Minibinder mutants against 7,8-dihydroneopterin aldolase

The target is 7,8-dihydroneopterin aldolase from Gammaproteobacteria.

Target sequence: MDIVYIKALQVETVIGIYDWEREIRQRVVLDLDMGTDIRQAALTEDIESTLNYKSVSDRLVEFVSASEFLLVETMAEEIATLVMQEFSVPWLRLKVGKPDAIATAEDVGVVIERGEPF

Starting binder: GPLSPEALRIYKPAAYAALYAAQDELRRTGLSEEDIDEIMEELLGAVRAIAEGDLGVRVDLSDPRAQEIADRFLPRVKQLRAEAIREAARQ

Folding the sequences together gives this model.
């Protein structure tokens, strides 16, 4: 199984349970590993046969920036579902971080893995 | 005056981290969640006012424990504004 990855994609969004958090747009940071097979694209140089990290990134920016999730867990589940369904990704590992939430930490958040490695 | 878009991008994450830190301090005082929510709205208002250039903004709170937290918070956020301006100028 090969991996196409996106590292440290920052998106401003409304996230959190506190009333004041509902009134701001703060950054979340996404790290995404997507299971794929790069051999077909490498052989044919056909971009339609490969997983396009640019298209995934643009879609995630659009989706997350328009969202208002209460929990990072819910955001992570929705992102995973979106990527697997819209881009036909059979396996992914996703981290969703709130880097500003704990002043003494570089990042806090969740890591999820969905689907079956192949 | 108001922060430039470049300075605002630097200021916002730092100011929001300061808001989270202030909220944690308020929780340690034993204030109710309702009172903390109201105080946090005041602190957010100050973050916005400072971003617009109102360096004379005041936060007057009835609880002395909360007032001590606000009195440390405001100078810190004004410093974050100044740092954001300097960093934006390096870009």
């Amino acid at each position: 199984m090969d991996i196409v990855y996106i590292k440290a994609l920052q998106v401003e969004t409304v996230i959190g349970i506190y009333d004041w958090e509902r009134e701001i747009r703060q950054r979340v940071v996404l790290d995404l590993d997507m299971g794929t097979d790069i051999r077909q694209a490498a052989l044919t140089e056909d971009i339609e046969s490969t997983l396009n990290y640019k298209s995934v990134s643009d879609r995630l920016v659009e989706f997350v920036s328009a969202s208002e999730f209460l929990l990072v867990e819910t955001m992570a589940e929705e992102i995973a579902t979106l990527v697997m369904q819209e881009f036909s990704v059979p396996w992914l590992r996703l981290k969703v971080g709130k880097p500003d939430a704990i002043a003494t930490a570089e990042d806090v958040g969740v890591v999820i893995e969905r689907g079956e490695p192949f | 005056g108001p922060l430039s878009p470049e300075a605002l991008r630097i200021y916002k994450p730092a100011a929001y981290a300061a808001l989270y830190a202030a909220q944690d301090e308020l929780r340690r005082t034993g204030l109710s969640e309702e009172d903390i929510d109201e105080i946090m709205e005041e602190l957010l208002g100050a973050v916005r006012a400072i971003a617009e250039g109102d360096l004379g903004v005041r936060v007057d709170l009835s609880d002395p424990r909360a007032q001590e937290i606000a009195d440390r918070f405001l100078p810190r956020v004004k410093q974050l504004r100044a740092e954001a301006i300097r960093e934006a100028a390096r870009q």

Nothing here is measured: every structure and every effect on binding comes from computational prediction.

Consider Lys12Glu + Leu19Phe. Relative to the starting binder, the first working design, predicted affinity is sharply lowered. Binder Lys12 originally forms a salt bridge with target Glu12, and binder Leu19 rests against target Trp20. The mutant cannot be placed reliably, so charge repulsion and crowding of the tryptophan are only possible explanations.

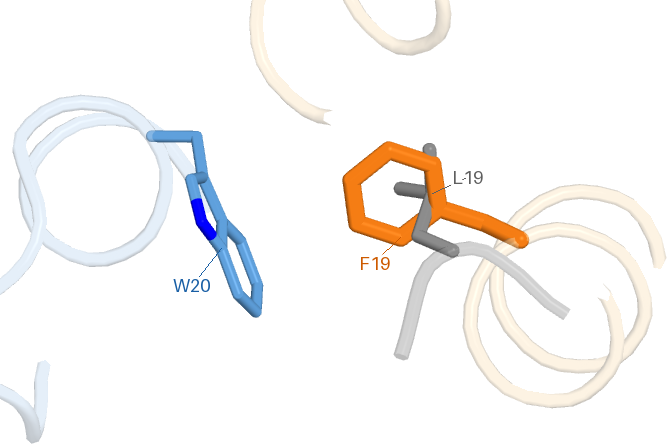
Leu19Phe beside target Trp20, with the old side chain gray, the new one orange and the target blue. Each close-up shows one of several predicted models, with close polar atoms joined by dashes; only those that persist from model to model count as bonds in the text.

Owing to Lys12Leu + Ala17Arg, the modelled complex strengthens. Leu12 gives up the salt bridge and finds no lasting partner. Where Ala17 simply touches target Asp100, Arg17 adds a salt bridge to it, lies against target Ala103 and hydrogen-bonds to the backbone of target Pro99, Ala103 and Ala105. A long, positive hydrogen-bond donor suits this loop, although the two mutations are not tested separately. Both enter the working design.

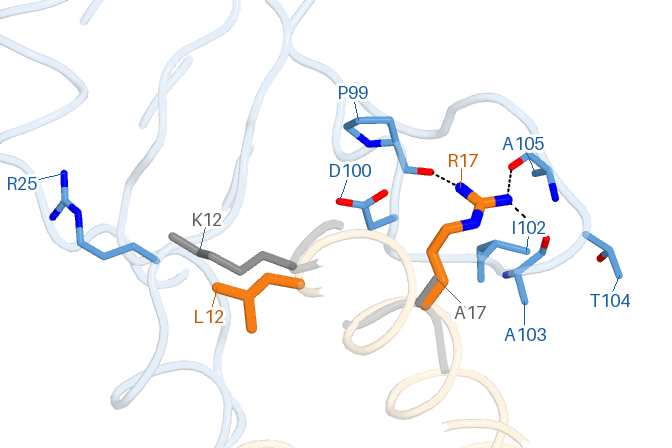
Lys12Leu + Ala17Arg with target Pro99, Asp100, Ala103 and Ala105.

Should Leu44Phe + Arg48Tyr be made, recognition of the target is expected to deteriorate greatly. Phe44 keeps the leucine's contacts with target Glu23 and Ile24 and adds target Trp20. Tyr48 leans on target Ile24 but loses the arginine's salt bridge and backbone hydrogen bond to target Glu23. Aromatic bulk seems a poor exchange for those polar links.

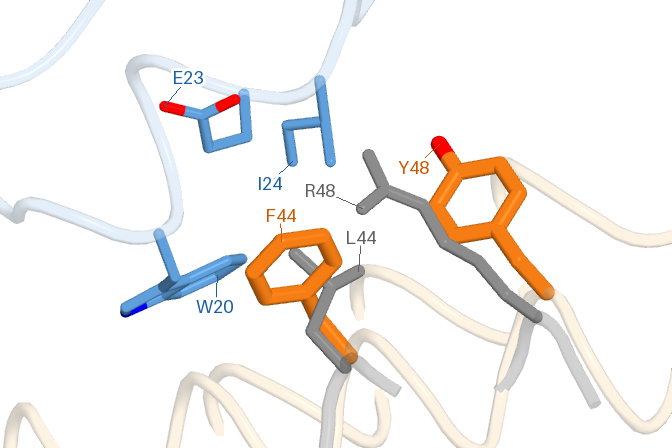
Leu44Phe + Arg48Tyr with target Trp20, Glu23 and Ile24.

In the presence of Pro13Asn + Gln23Val, predicted binding appears diminished. Asn13 settles against target Arg27, which the proline only grazes. Binder Gln23 spans target Tyr18 and Trp20, whereas the shorter valine reaches only the tryptophan, which may contribute to the loss.

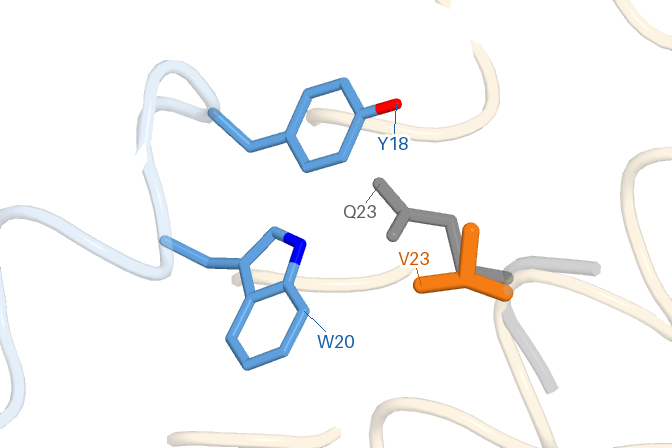
Gln23Val with target Tyr18 and Trp20.

The Leu44Gly mutant is predicted to be a far worse binder than the working design. Leu44, on the binder's second helix, covers target Glu23 and Ile24, and without it no dependable bound arrangement emerges. Glycine removes that nonpolar surface and may also loosen the helix.

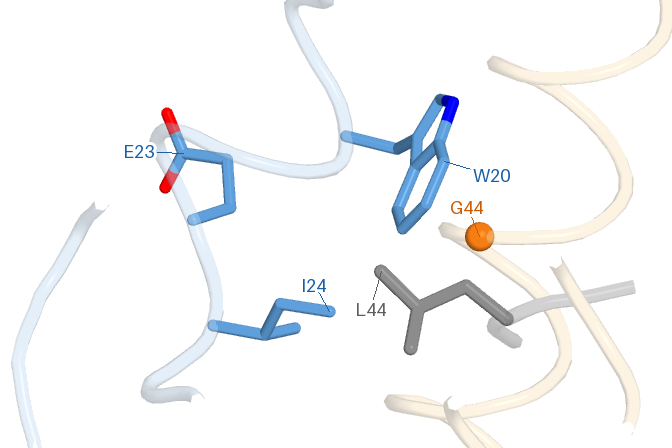
Leu44Gly with target Trp20, Glu23 and Ile24.

For predicted binding, Asp37His + Glu41Arg is roughly neutral. It removes two binder acids lying near target Asp19 and Glu23, and His37 now touches that aspartate. However, Arg41 loses the glutamate's packing and backbone hydrogen bond with target Trp20, and binder Arg48 loses its salt bridge. Gains and losses may cancel, and neither mutation is kept.

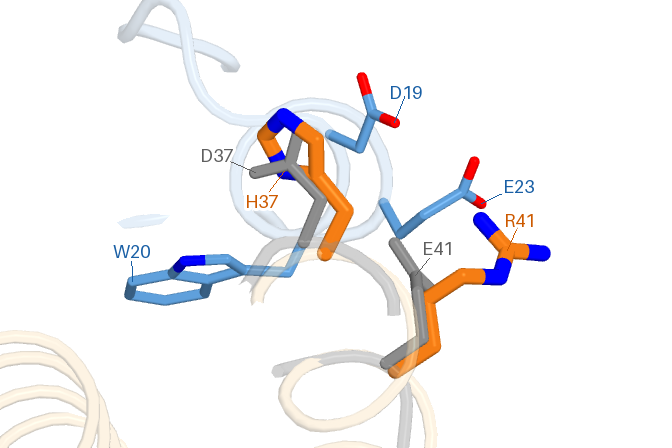
Asp37His + Glu41Arg with target Asp19, Trp20 and Glu23.

Consider Arg17Leu + Gln23Tyr. Computed affinity falls far below that of the working design. Leu17 touches target Asp100 but cannot make the arginine's salt bridge or hydrogen bonds. Tyr23 keeps target Tyr18 and loses target Trp20, while binder Arg27 lets go of Tyr18. Two parts of the interface suffer, and either mutation could be responsible.

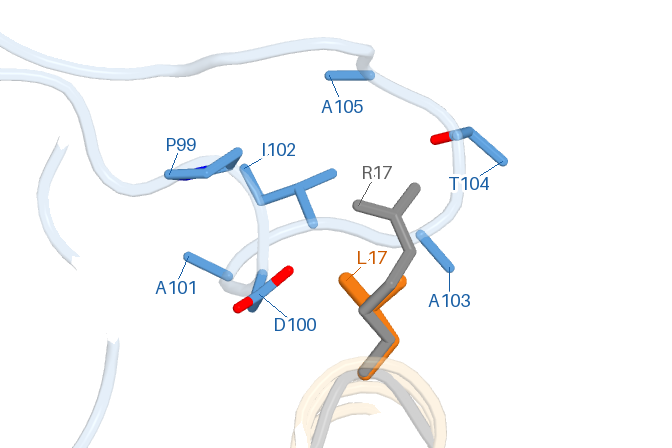
Arg17Leu beside the target loop from Pro99 to Ala105.

Owing to Arg17Leu + Arg27Leu, the predicted complex weakens. Leu17 lies along target residues Asp100 to Ala103, offering packing in place of polar bonds. Further along the binder's first helix, Leu27 loses the arginine's hydrogen bond and packing with target Tyr18. Both sites plausibly miss a long hydrogen-bond donor.

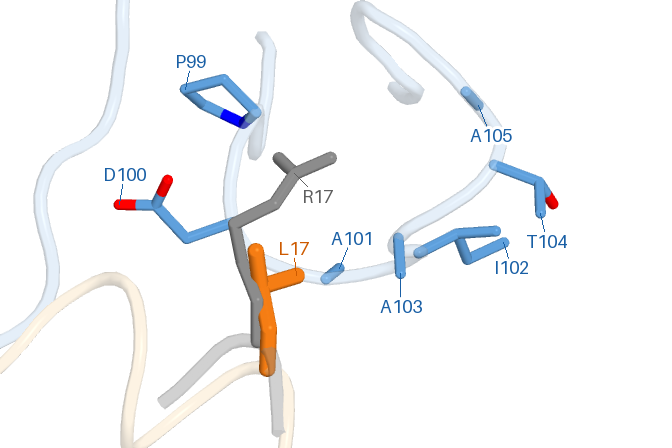
Arg17Leu with target Asp100, Ala101, Ile102 and Ala103.

Should Tyr20Ala + Gln23Phe be made, recognition is predicted to deteriorate. Binder Tyr20 nestles among target Trp20, Glu21, Gln26, Asp100 and Ala101, and hydrogen-bonds to target Glu21, Gln26 and Lys98. Alanine retains only the tryptophan contact. Phe23 still meets target Tyr18 and Trp20, so the missing tyrosine is the likelier cause, though it is not isolated.

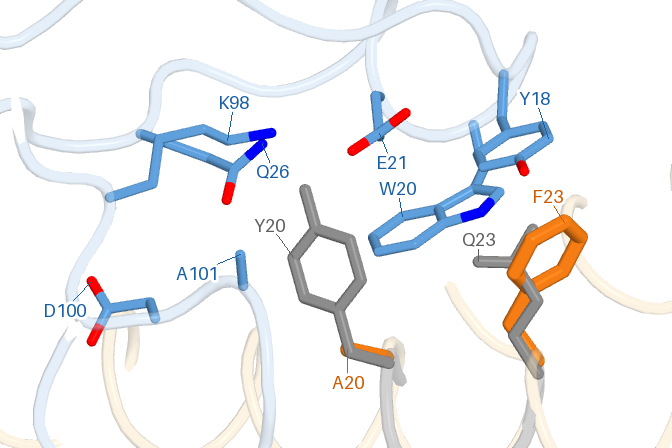
Tyr20Ala + Gln23Phe with target Tyr18, Trp20, Glu21, Gln26 and Lys98.

In the presence of Arg17Met + Leu44Phe, modelled binding appears greatly diminished. Methionine cannot reproduce the arginine's polar bonds to the target's Asp100 loop, and phenylalanine adds bulk where leucine meets target Glu23 and Ile24. The mutant's placement is too uncertain for contacts to explain the result.

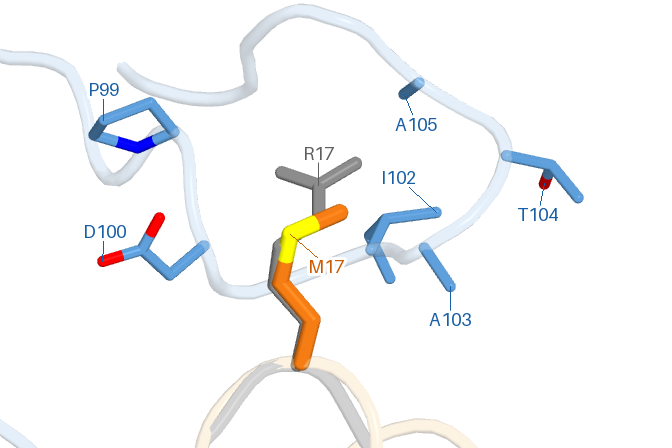
Arg17Met with target Pro99, Asp100, Ala103 and Ala105.

The Pro13Arg + Arg17Ala mutant is computed to bind less well than the working design. Arg13 gains a salt bridge to target Glu12 but sits against the like-charged target Arg27. Ala17 merely brushes target Asp100 and Ala103. The new bridge apparently does not make up for the lost hold on the loop.

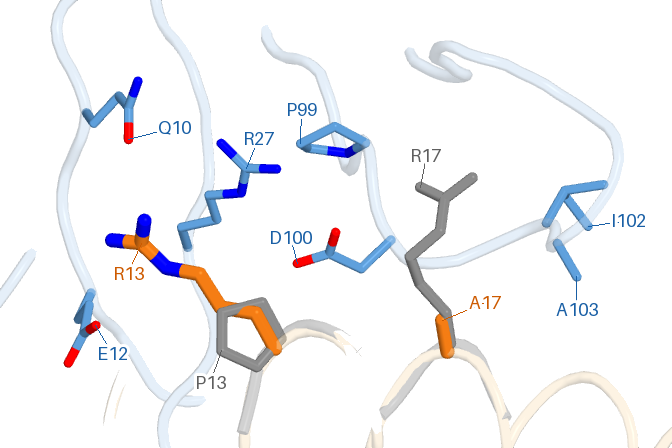
Pro13Arg + Arg17Ala with target Glu12, Arg27, Asp100 and Ala103.

For predicted binding, Arg17His is detrimental. Histidine hydrogen-bonds to the backbone of target Ile102 and Ala103, but the salt bridge to target Asp100 and the bonds to target Pro99 and Ala105 disappear. This single mutation suggests that polarity is not enough, and that arginine's reach and charge matter too.

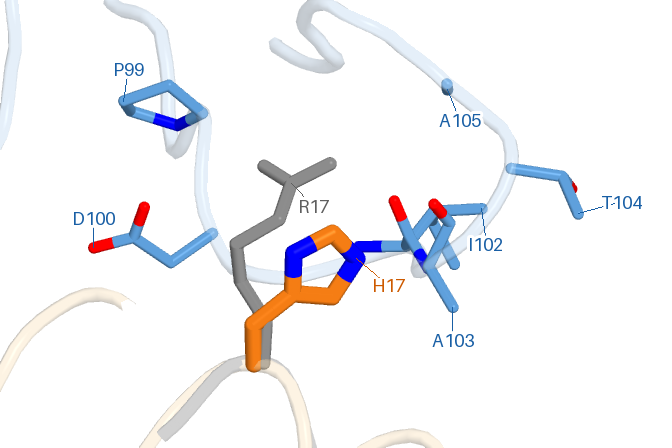
Arg17His with target Asp100, Ile102 and Ala103.

Consider Tyr16Val + Asp37Lys. Predicted affinity stays about level, and the working design is retained. Val16 keeps the tyrosine's contact with target Gln26 but trades target Ile24 for Asp100. Lys37 replaces a like-charge pairing with a salt bridge to target Asp19. A gain there could be masking a loss at position 16.

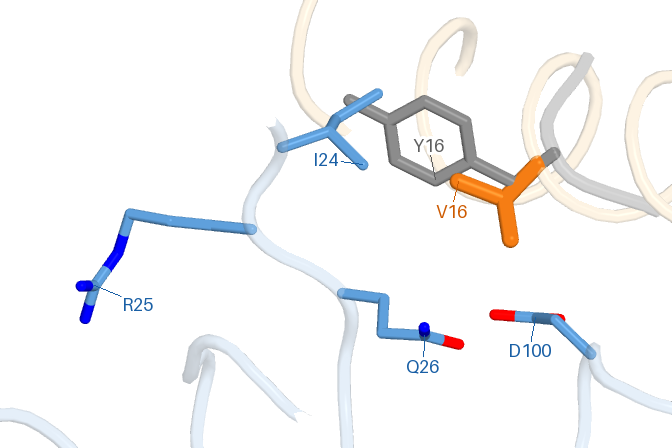
Tyr16Val with target Ile24, Gln26 and Asp100.

Owing to Tyr16Leu, the modelled complex weakens. Leucine touches target Trp20, Gln26 and Asp100 but leaves target Ile24. Elsewhere, binder Tyr20 parts from target Gln26, binder Glu41 loses its hydrogen bond and binder Arg48 its salt bridge. The tyrosine ring may help seat both helices.

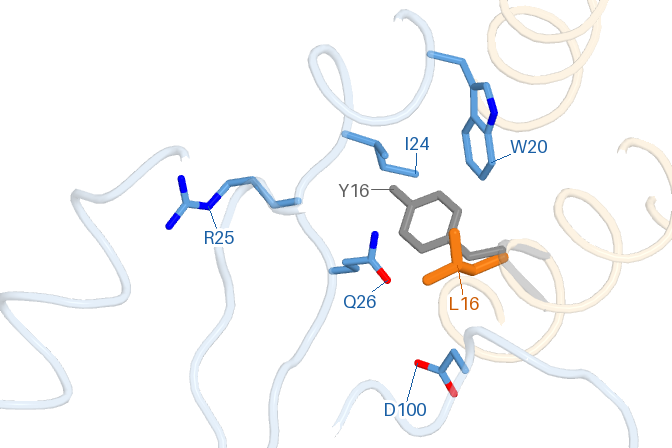
Tyr16Leu with target Trp20, Ile24, Gln26 and Asp100.

Should Pro13Arg be made alone, recognition is expected to continue essentially unaltered. Proline only skims target Arg27 and Asp100. Arginine lies against the former, where like charge may offset the added packing, and it is not kept. This points to Arg17Ala as the costly half of the earlier pair.

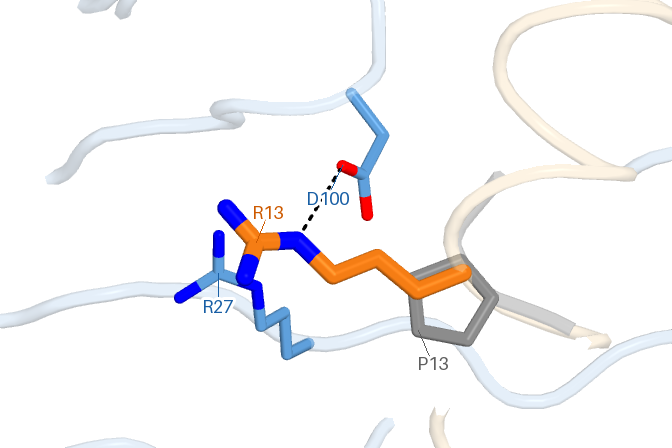
Pro13Arg with target Arg27 and Asp100.

In the presence of Asp37Ser, predicted binding appears enhanced. Binder Asp37 holds a negative charge close to target Asp19, whereas the small, neutral serine hydrogen-bonds to it. Binder Gln23 also gains a hydrogen bond to target Trp20. Exchanging repulsion for a bond probably explains the benefit, and the partner mutations of His37 and Lys37 may have hidden similar relief. Ser37 joins the working design.

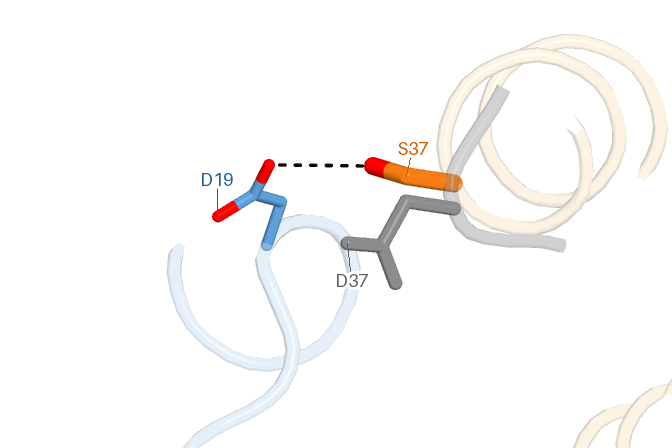
Asp37Ser with target Asp19.

The Arg17Leu mutant is predicted to be a far worse binder than this updated working design. Leucine contacts target Asp100 through Ala103 but forfeits the salt bridge and the backbone hydrogen bonds to target Pro99, Ile102, Ala103 and Ala105. Nonpolar contact seems unable to replace that network.

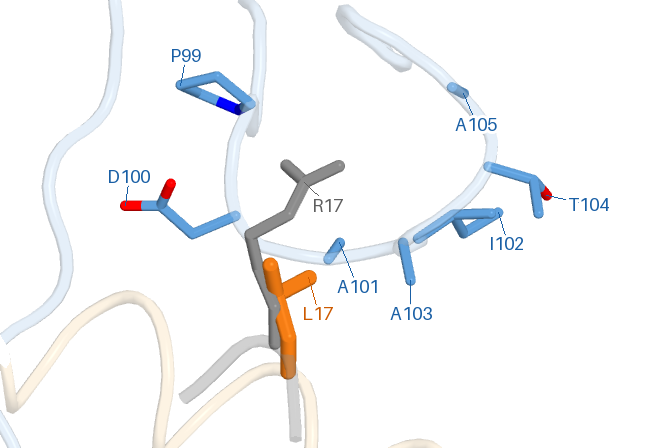
Arg17Leu with target Pro99, Asp100, Ile102, Ala103 and Ala105.

For computed binding, Tyr16Gly is strongly detrimental. Packing against target Ile24 and Gln26 vanishes, leaving a faint touch on target Trp20. The neighbouring binder Arg17 also loses its bonds to the backbone of target Pro99, Ile102 and Ala103, suggesting that Tyr16 helps position it.

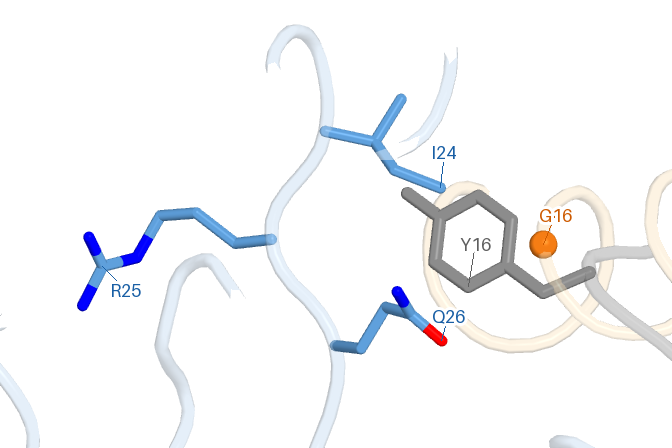
Tyr16Gly with target Ile24, Arg25 and Gln26.

Consider Arg48Asn. Predicted affinity is neither clearly raised nor lowered, and the mutation is not kept. The shorter asparagine drops the hydrogen bond to the backbone of target Glu23 and makes no stable contact, while binder Arg17 loses its bond to target Ile102. Both bonds appear dispensable here.

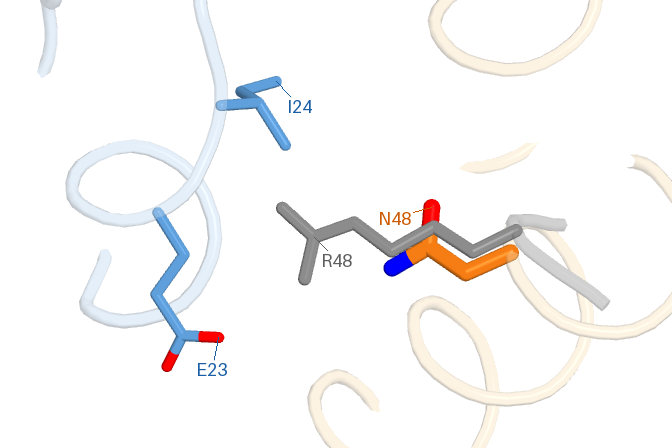
Arg48Asn with target Glu23 and Ile24.

The best design overall carries Lys12Leu + Ala17Arg + Asp37Ser. It has a confidently modelled interface and is predicted to bind far better than the starting binder.

Final binder: GPLSPEALRIYLPAAYRALYAAQDELRRTGLSEEDISEIMEELLGAVRAIAEGDLGVRVDLSDPRAQEIADRFLPRVKQLRAEAIREAARQ

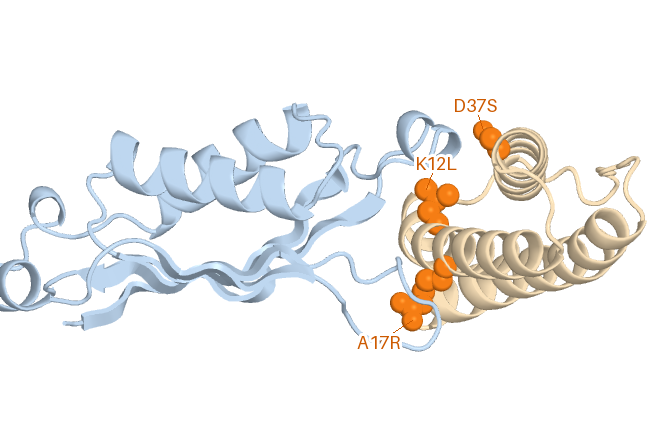
The final complex, with the target pale blue, the binder pale orange and the side chains from Lys12Leu + Ala17Arg + Asp37Ser as orange spheres.

On the binder's first helix, the predictions favor arginine at 17, pairing with target Asp100 and bonding to the surrounding loop backbone, and tyrosine at 16, covering target Ile24 and Gln26. They also support Leu19, Tyr20, Gln23 and Arg27 around target Tyr18 and Trp20, with binder Tyr20 supplying both a ring and hydrogen bonds, although these four are tested only in double mutants.

On the second helix, they favor a small, neutral hydrogen-bonding residue at 37, facing target Asp19, and leucine at 44 against target Ile24. Binder positions 13 and 48 tolerate some change, and the salt bridge from position 12 is not essential. The predictions argue against replacing Arg17, placing an acid at 37, using leucine at 16, or cutting 16 or 44 down to glycine. Phenylalanine at 44 is also suspect, since both double mutants carrying it are predicted to bind far worse.